# Side-chain swaps in a nanobody against a FabA/FabZ dehydratase

The starting design was a 116-residue nanobody (VHH) with no reliably predicted position on its target, a beta-hydroxyacyl-(acyl-carrier-protein) dehydratase FabA/FabZ from Bacteroidota. All structures and binding outcomes here were computed, and none was measured in an assay.

Target sequence: MIVAKDAITDFIPHRPPFVMVDNLISATRERFESDFTVTSDNVLVRDGIFQETGLIEHIAQTCAASFGYLDRKAGSEPKIGFIGAVSKVLVTELPPVGGTIRTVVTPLHQLGNIYLVKGESSLDGRILLGCELKIVVSE

Starting nanobody: QLQLVESGGGLVQAGGSLRLSCTASGSILLMGWFRQGPGKEREFVAVININSPKTYYVDSVKGRFTISRDNAKNTLYLQMNSLKSEDTAVYYCAASALYALNALYWGKGTRVTVSS

Predicted starting complex, target first:
């Protein structure tokens, strides 16, 4: 674990109740890994279930925290990133309240300031959602 | 790009009511209100999930403030009743845009002053 829950807002601009990532477990140029526990008061829960848009937001915030961590480790100023596209979304299951999600993000390609990453979230070894994100990073 | 424009602030006597508005442009995931009192840090007030009528409030305003949204006008409201002097603050509209990576968007704020 490289960033604990109580420090995650040092690496992303989101504040409660907008935060959708708990711990950053690891972040390298090849792999980001995070977790997130779904609470009953989470703003993206409906009928006891964390929604698809919540999982995508959680994956996006995992990327944001990972880029922020890597920038800080390199002594660089934080950069602003945007999701230009979400593609190849496959939802197999949505997690219930009480579930602890594990997420792995794999950077696939970089062309200048544009990154293609693959994100996958799981619960107890079961796949929840996979997707690809096209991230545009500004200077 | 997400733009937020607040209105509706002003001077009101304790026990009175005020309604704040925030008009947003763009694709939105969550919208809410924060406030910053004199000499204090900005604090959460209320939030609404765009995909559901689910709302959340800080304890100090529960039962007095109501957050709502008019989807046709793309406008967020905060109805503030039973106002107290401790509600005096600059109120900021905030939004998490759908598919924004590391941005929480803020309006410029609207001032609310509650006199006793």

Numbering runs sequentially along each chain, with no antibody scheme applied. Every swap was made in the nanobody, and each variant was built from and compared with the incumbent, the best design up to that point.

## 1. S96K

Binder Ser96, at the base of the CDR3 loop, had no assignable contacts before becoming lysine. Predicted affinity increased greatly, making this the incumbent. Lys96 lay against target His14 and Phe18 and formed a salt bridge with target Glu57. Its reach and positive charge probably supplied an anchor that serine could not.

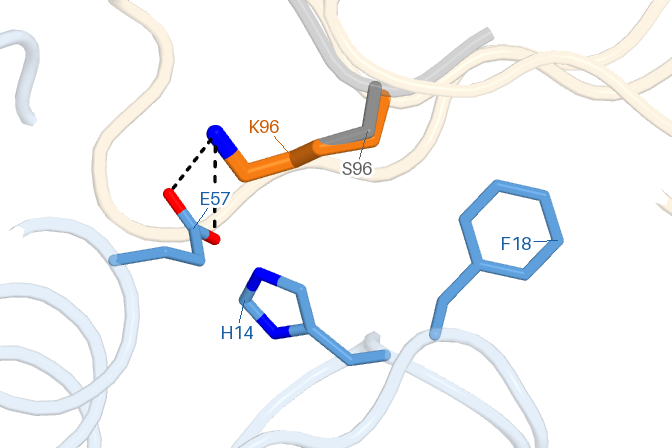
S96K near target His14, Phe18 and Glu57, with the old side chain gray, the new one orange and target residues blue. Dashes in these pictures mark polar contacts in a single prediction; the description keeps to bonds found in a majority of the models.

## 2. K54N and Y99G

Binder Lys54 had touched target Val43 and hydrogen-bonded to the Ser40 backbone, while binder Tyr99 shared a backbone hydrogen bond with target Ile83. The calculation strongly disfavored swapping them for asparagine and glycine. No dependable pose remained. Glycine may have loosened CDR3, but the two effects were not separated.

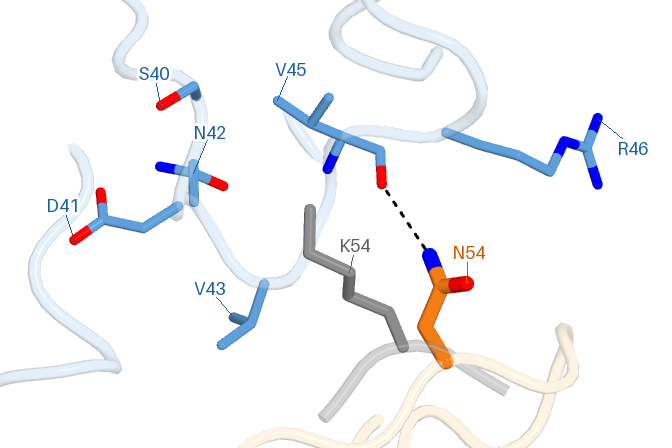
K54N near target Ser40, Val43 and Arg46.

## 3. K96N

Asparagine replaced binder Lys96, which had contacted target His14, Phe18 and Glu57. The variant underperformed badly in silico and could not be placed reliably. Like serine, asparagine is short and neutral, supporting the inference that this position needed to reach Glu57 with a positive charge.

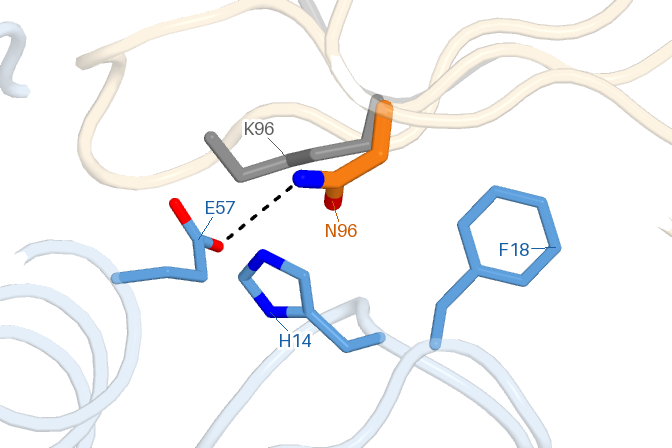
K96N with target His14, Phe18 and Glu57.

## 4. A103P

Binder Ala103, which only grazed target Pro13 and His14, became proline. This was predicted to weaken binding greatly, and the pose became uncertain. With so little direct contact at stake, the likely cause was proline's restricted backbone distorting the loop.

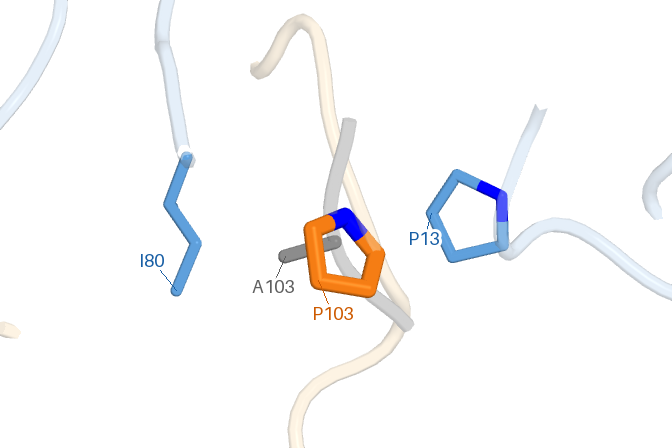
A103P beside target Pro13 and Ile80.

## 5. L30Y and Y99F

Binder Leu30 had rested on target Phe18, Val43 and Leu44, and binder Tyr99 held the backbone of target Ile83. With tyrosine and phenylalanine in their respective places, predicted affinity decreased sharply.

Phe99 kept the backbone bond. Tyr30 added packing with target Met20 and Glu57, plus hydrogen bonds to Glu57 and the Phe18 backbone, and binder Asn102 reached target Ala64. However, binder Lys54, Tyr56 and Lys96 lost their respective interactions with target Val43, Asp41 and His14. The larger ring at position 30 may have shifted the interface, though neither swap was tested alone.

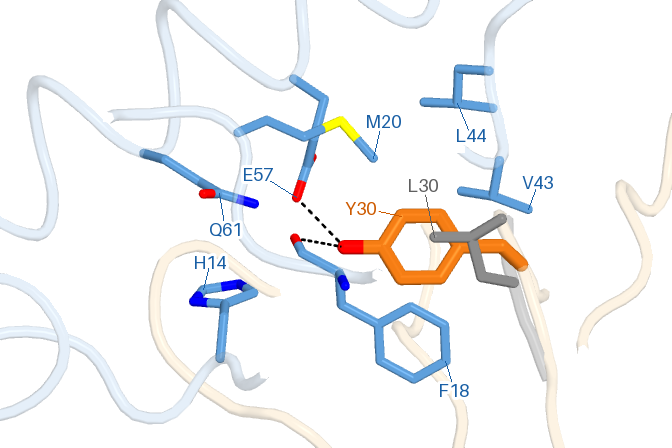
L30Y among target Phe18, Met20, Val43, Leu44 and Glu57.

## 6. G32D and N102R

Binder Gly32 had brushed target Phe18, while binder Asn102 touched target Ile80 and hydrogen-bonded to the Lys79 and Gly81 backbones. Introducing aspartate and arginine was heavily disfavored by the calculation, which found no convincing pose. Either a charge beside the aromatic ring or the loss of asparagine's bonds could have been responsible.

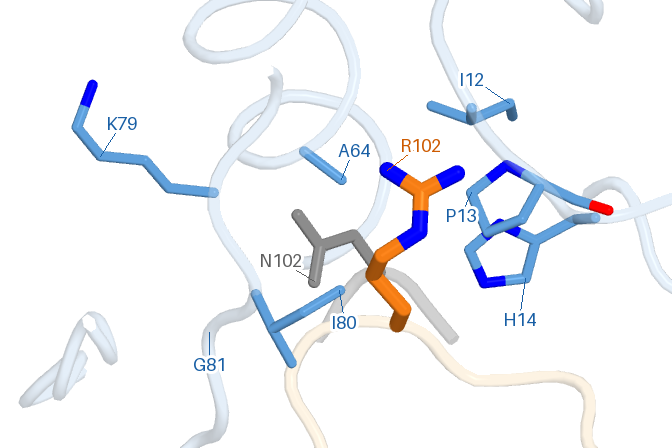
N102R laid onto the earlier design's pose, near target Lys79, Ile80 and Gly81.

## 7. L30N and N102G

Asparagine replaced binder Leu30 on target Phe18, Val43 and Leu44, and glycine replaced binder Asn102 beside target Lys79 to Gly81. The pair was predicted to weaken binding severely, leaving no trustworthy placement. One swap removed a hydrophobic side chain and the other a hydrogen-bonding amide, so both were plausible causes.

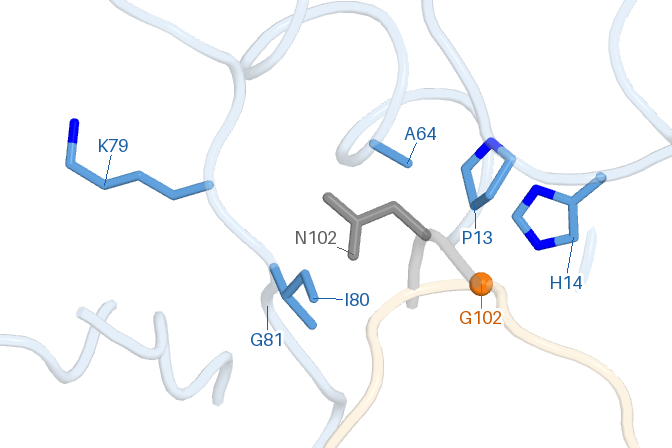
N102G near target Ala64, Lys79, Ile80 and Gly81.

## 8. L29N

Binder Leu29, lying against target Leu44 and Glu57, became asparagine. Predicted affinity decreased steeply, and the nanobody lost its defined position. Because the two side chains branch alike, the loss of nonpolar surface against Leu44 probably mattered.

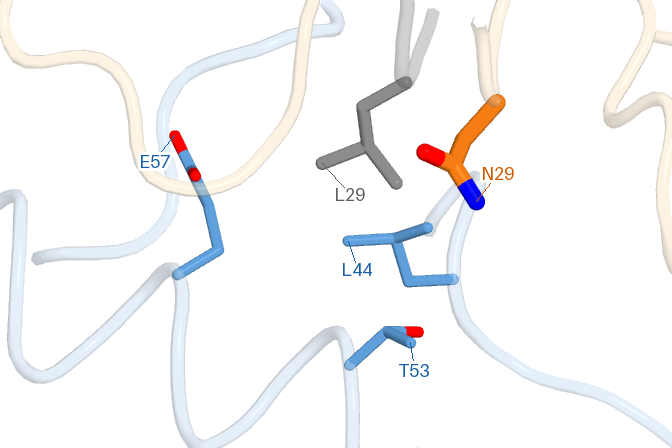
L29N with target Leu44, Thr53 and Glu57.

## 9. A94H

Histidine replaced binder Ala94, which had scarcely reached target Phe18. Predicted affinity was essentially unchanged, so the swap was not kept. His94 now packed against Phe18, while binder Leu104 traded that ring for target Pro13. Binder Ala103 gained contact with target Phe82, and binder Asn102 gained a backbone-to-backbone bond with target Gly81. The gains and the loss may have balanced out.

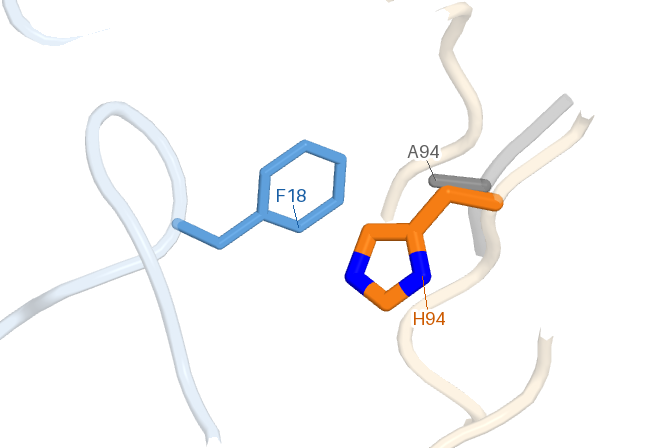
A94H beside target Phe18.

## 10. K54M and Y99W

Methionine replaced binder Lys54, the partner of target Ser40 and Val43, and tryptophan replaced binder Tyr99, bonded to target Ile83. This variant outperformed the incumbent in silico, and both swaps were carried forward. Met54 kept the Val43 contact without the Ser40 hydrogen bond, and Trp99 kept the Ile83 backbone bond. A nonpolar chain may have suited Val43, or the larger ring may have steadied the loop, but neither swap could be credited alone.

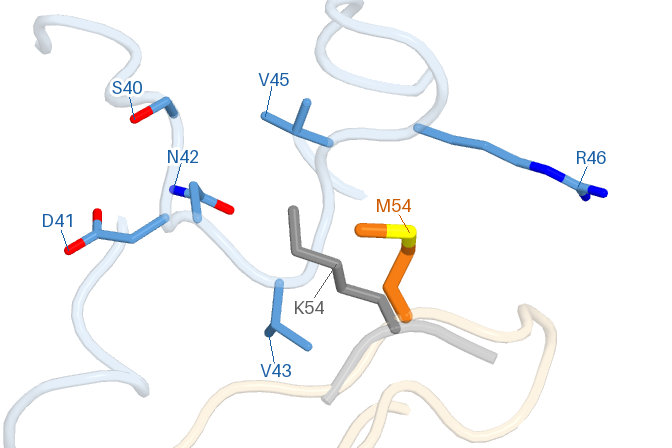
K54M near target Ser40, Val43 and Arg46.

## 11. L29V

Binder Leu29, still against target Leu44 and Glu57, was shortened to valine. The calculation disfavored this by a wide margin. Val29 only skimmed Leu44, although binder Tyr56 gained a hydrogen bond to the backbone of target Asn42. Together with L29N, this suggested that the position needed both length and hydrophobicity.

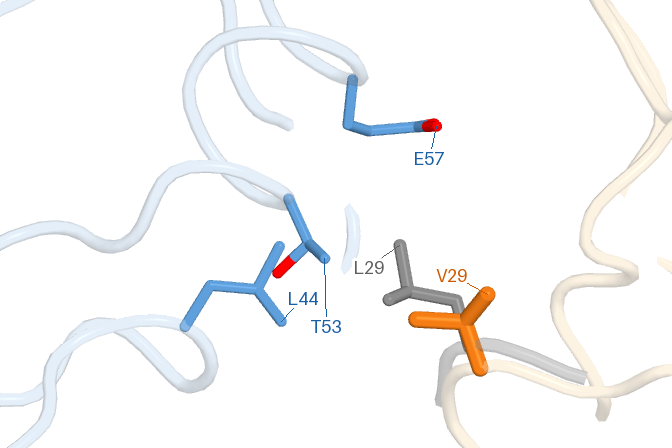
L29V with target Leu44, Thr53 and Glu57.

## 12. N49Y

Binder Asn49 had hydrogen-bonded to the backbone of target Val43. Tyrosine here underperformed greatly in silico. The new side chain touched target Leu44 and bonded to Thr53, and binder Met54 gained target Arg46, but the Val43 bond disappeared and binder Leu29 lost Leu44. The ring had probably displaced a more useful contact.

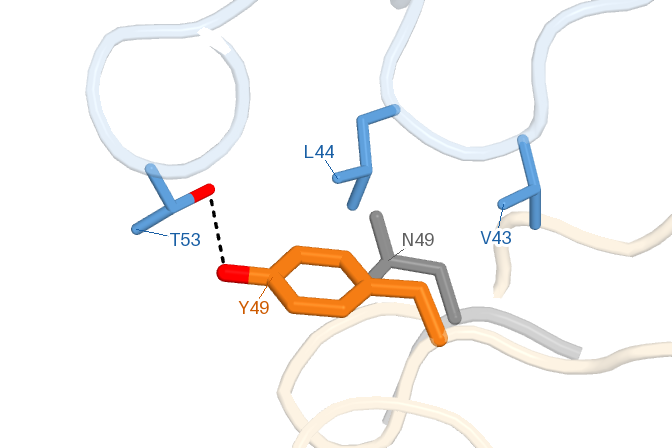
N49Y near target Val43, Leu44 and Thr53.

## 13. N102Y and A103T

In this incumbent, binder Asn102 touched target Pro13 and Ile80 and bonded to the Lys79 and Gly81 backbones. Binder Ala103 lightly touched target Pro13 and His14. Swapping in tyrosine and threonine was predicted to weaken binding drastically, and no reliable pose emerged. Every variant lacking Asn102 had fared poorly, hinting that its compact amide mattered, but each carried a second swap.

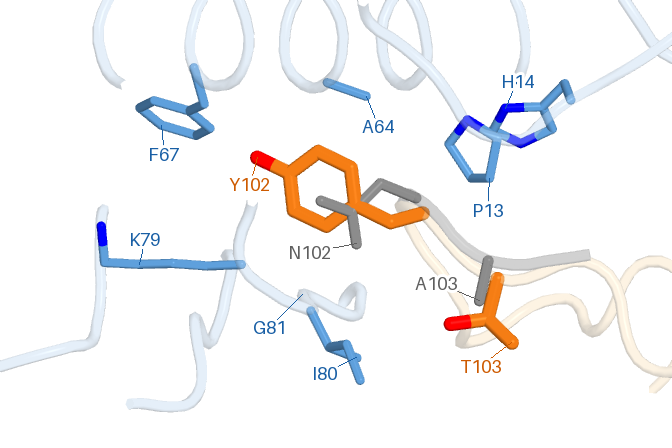
N102Y and A103T near target Pro13, His14, Lys79, Ile80 and Gly81.

## 14. I50W

Binder Ile50, which had no consistent target contact, became tryptophan. Predicted affinity increased, and this variant became the incumbent. Trp50 made no consistent contact either, so the contacts did not explain the gain.

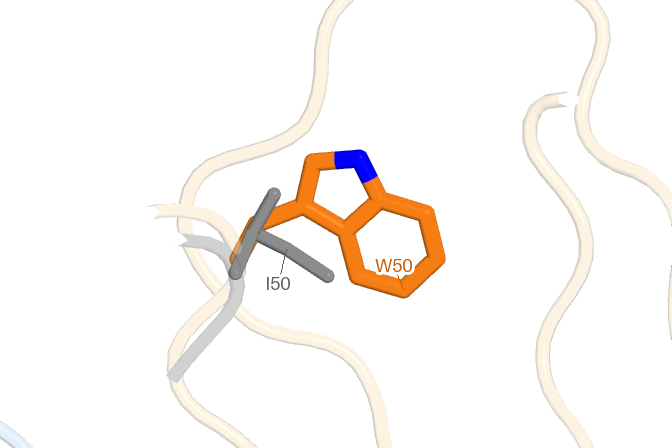
I50W, with no target residue close enough to be drawn.

## 15. L101K

Lysine replaced binder Leu101, which had nestled among target Ala60, Ala64, Phe67, Gly81, Phe82, Ile83 and Ile135, sharing a backbone hydrogen bond with Gly81. The calculation strongly disfavored the swap and gave no settled pose. Burying a charge in this nonpolar pocket was probably too costly.

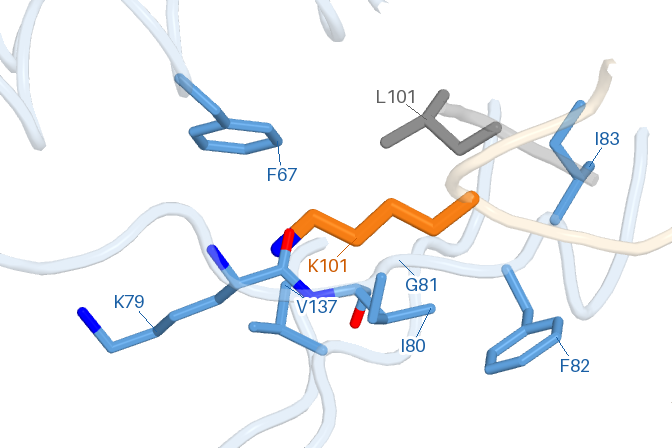
L101K laid onto the earlier design's pose, near target Phe67, Gly81, Phe82 and Ile83.

## 16. L101R

Binder Leu101, in the same pocket, next became arginine. Predicted affinity decreased dramatically, again without a dependable placement. Arginine is bulky and strongly hydrated, so the result fitted the same explanation as lysine.

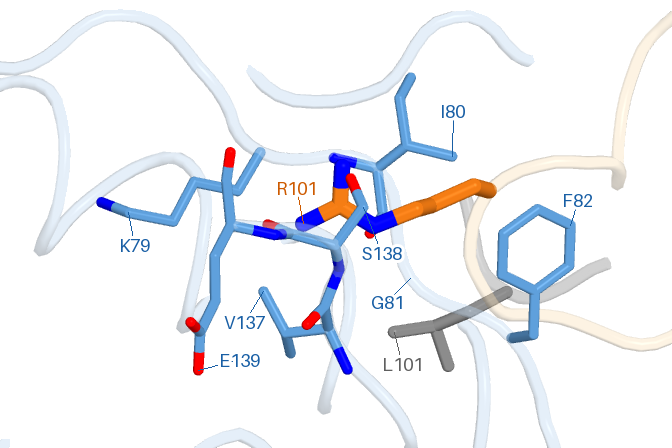
L101R laid onto the earlier design's pose, near target Ile80, Gly81, Phe82 and Val137.

## 17. L30K and V47Y

Binder Leu30 had covered target Phe18, Val43 and Leu44, and binder Val47 met target Pro17, Phe18 and Val43. The variant with lysine and tyrosine underperformed severely in silico, and its pose was unresolved. Added charge, added bulk or both may have disrupted this shared hydrophobic patch.

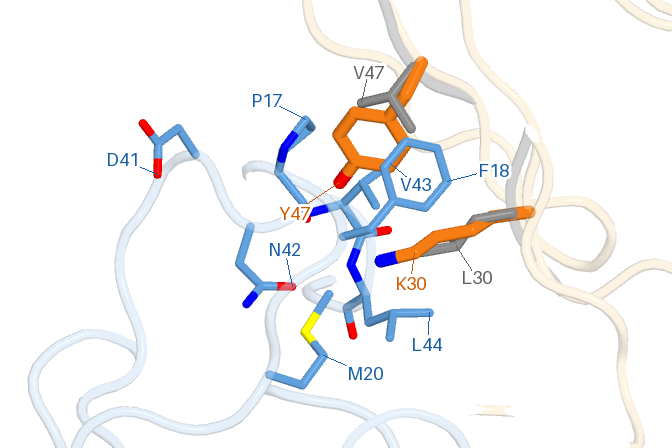
L30K and V47Y laid onto the earlier design's pose, near target Pro17, Phe18, Val43 and Leu44.

## 18. L30Y and A100M

Tyrosine replaced binder Leu30 on that patch, and methionine replaced binder Ala100, which had grazed target Gly81 and Ile83. The pair was heavily disfavored by the calculation. Tyr30 again added target Met20 and a bond to the Phe18 backbone, while Met100 merely brushed target Ile80, Gly81 and Phe82. Binder Pro53 lost target Arg46, and binder Met54 lost target Val43. Both Tyr30 variants thus separated position 54 from Val43, suggesting crowding, although L30Y was never isolated.

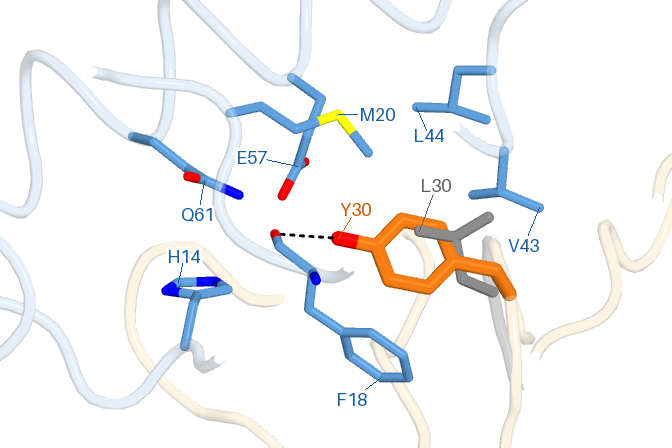
L30Y among target Phe18, Met20, Val43 and Leu44.

## The overall best design

The last incumbent, variant 14, combined I50W, K54M, S96K and Y99W. It far outperformed the start in silico and had a confidently predicted interface.

Final sequence: QLQLVESGGGLVQAGGSLRLSCTASGSILLMGWFRQGPGKEREFVAVINWNSPMTYYVDSVKGRFTISRDNAKNTLYLQMNSLKSEDTAVYYCAAKALWALNALYWGKGTRVTVSS

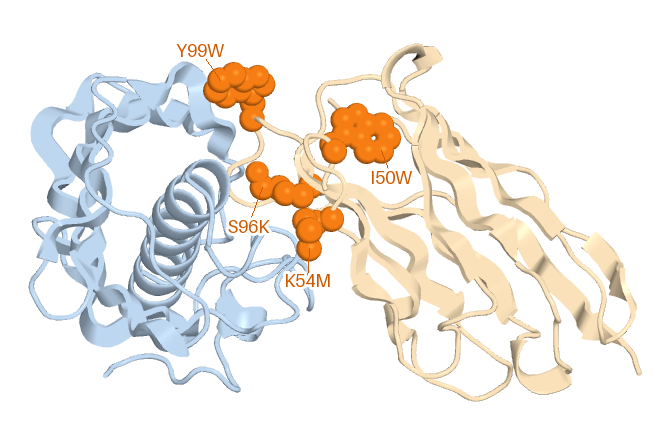
The whole final complex, with the target pale blue, the binder pale orange and side chains that differ from the start as orange spheres.

## What this target wants

The predictions favored a long, positive side chain at binder position 96 to pair with target Glu57, and leucine at 101 for the nonpolar pocket around target Phe67 and Ile83. Binder Leu29, Leu30 and Val47 supplied moderately sized hydrophobic groups for the patch around target Phe18, Val43 and Leu44. Compact amides at binder positions 49 and 102 suited the target's backbone. Binder Met54 and Trp99 were favored as a pair, and Trp50 for unexplained reasons.

The calculations argued against positive charge at binder position 101, proline at 103, shorter or polar residues at 29, short neutral ones at 96 and tyrosine at 49. Replacing binder Leu30, Val47 or Asn102 was also disfavored, though only in double swaps. Added contacts did not ensure higher predicted affinity, particularly when existing ones were lost.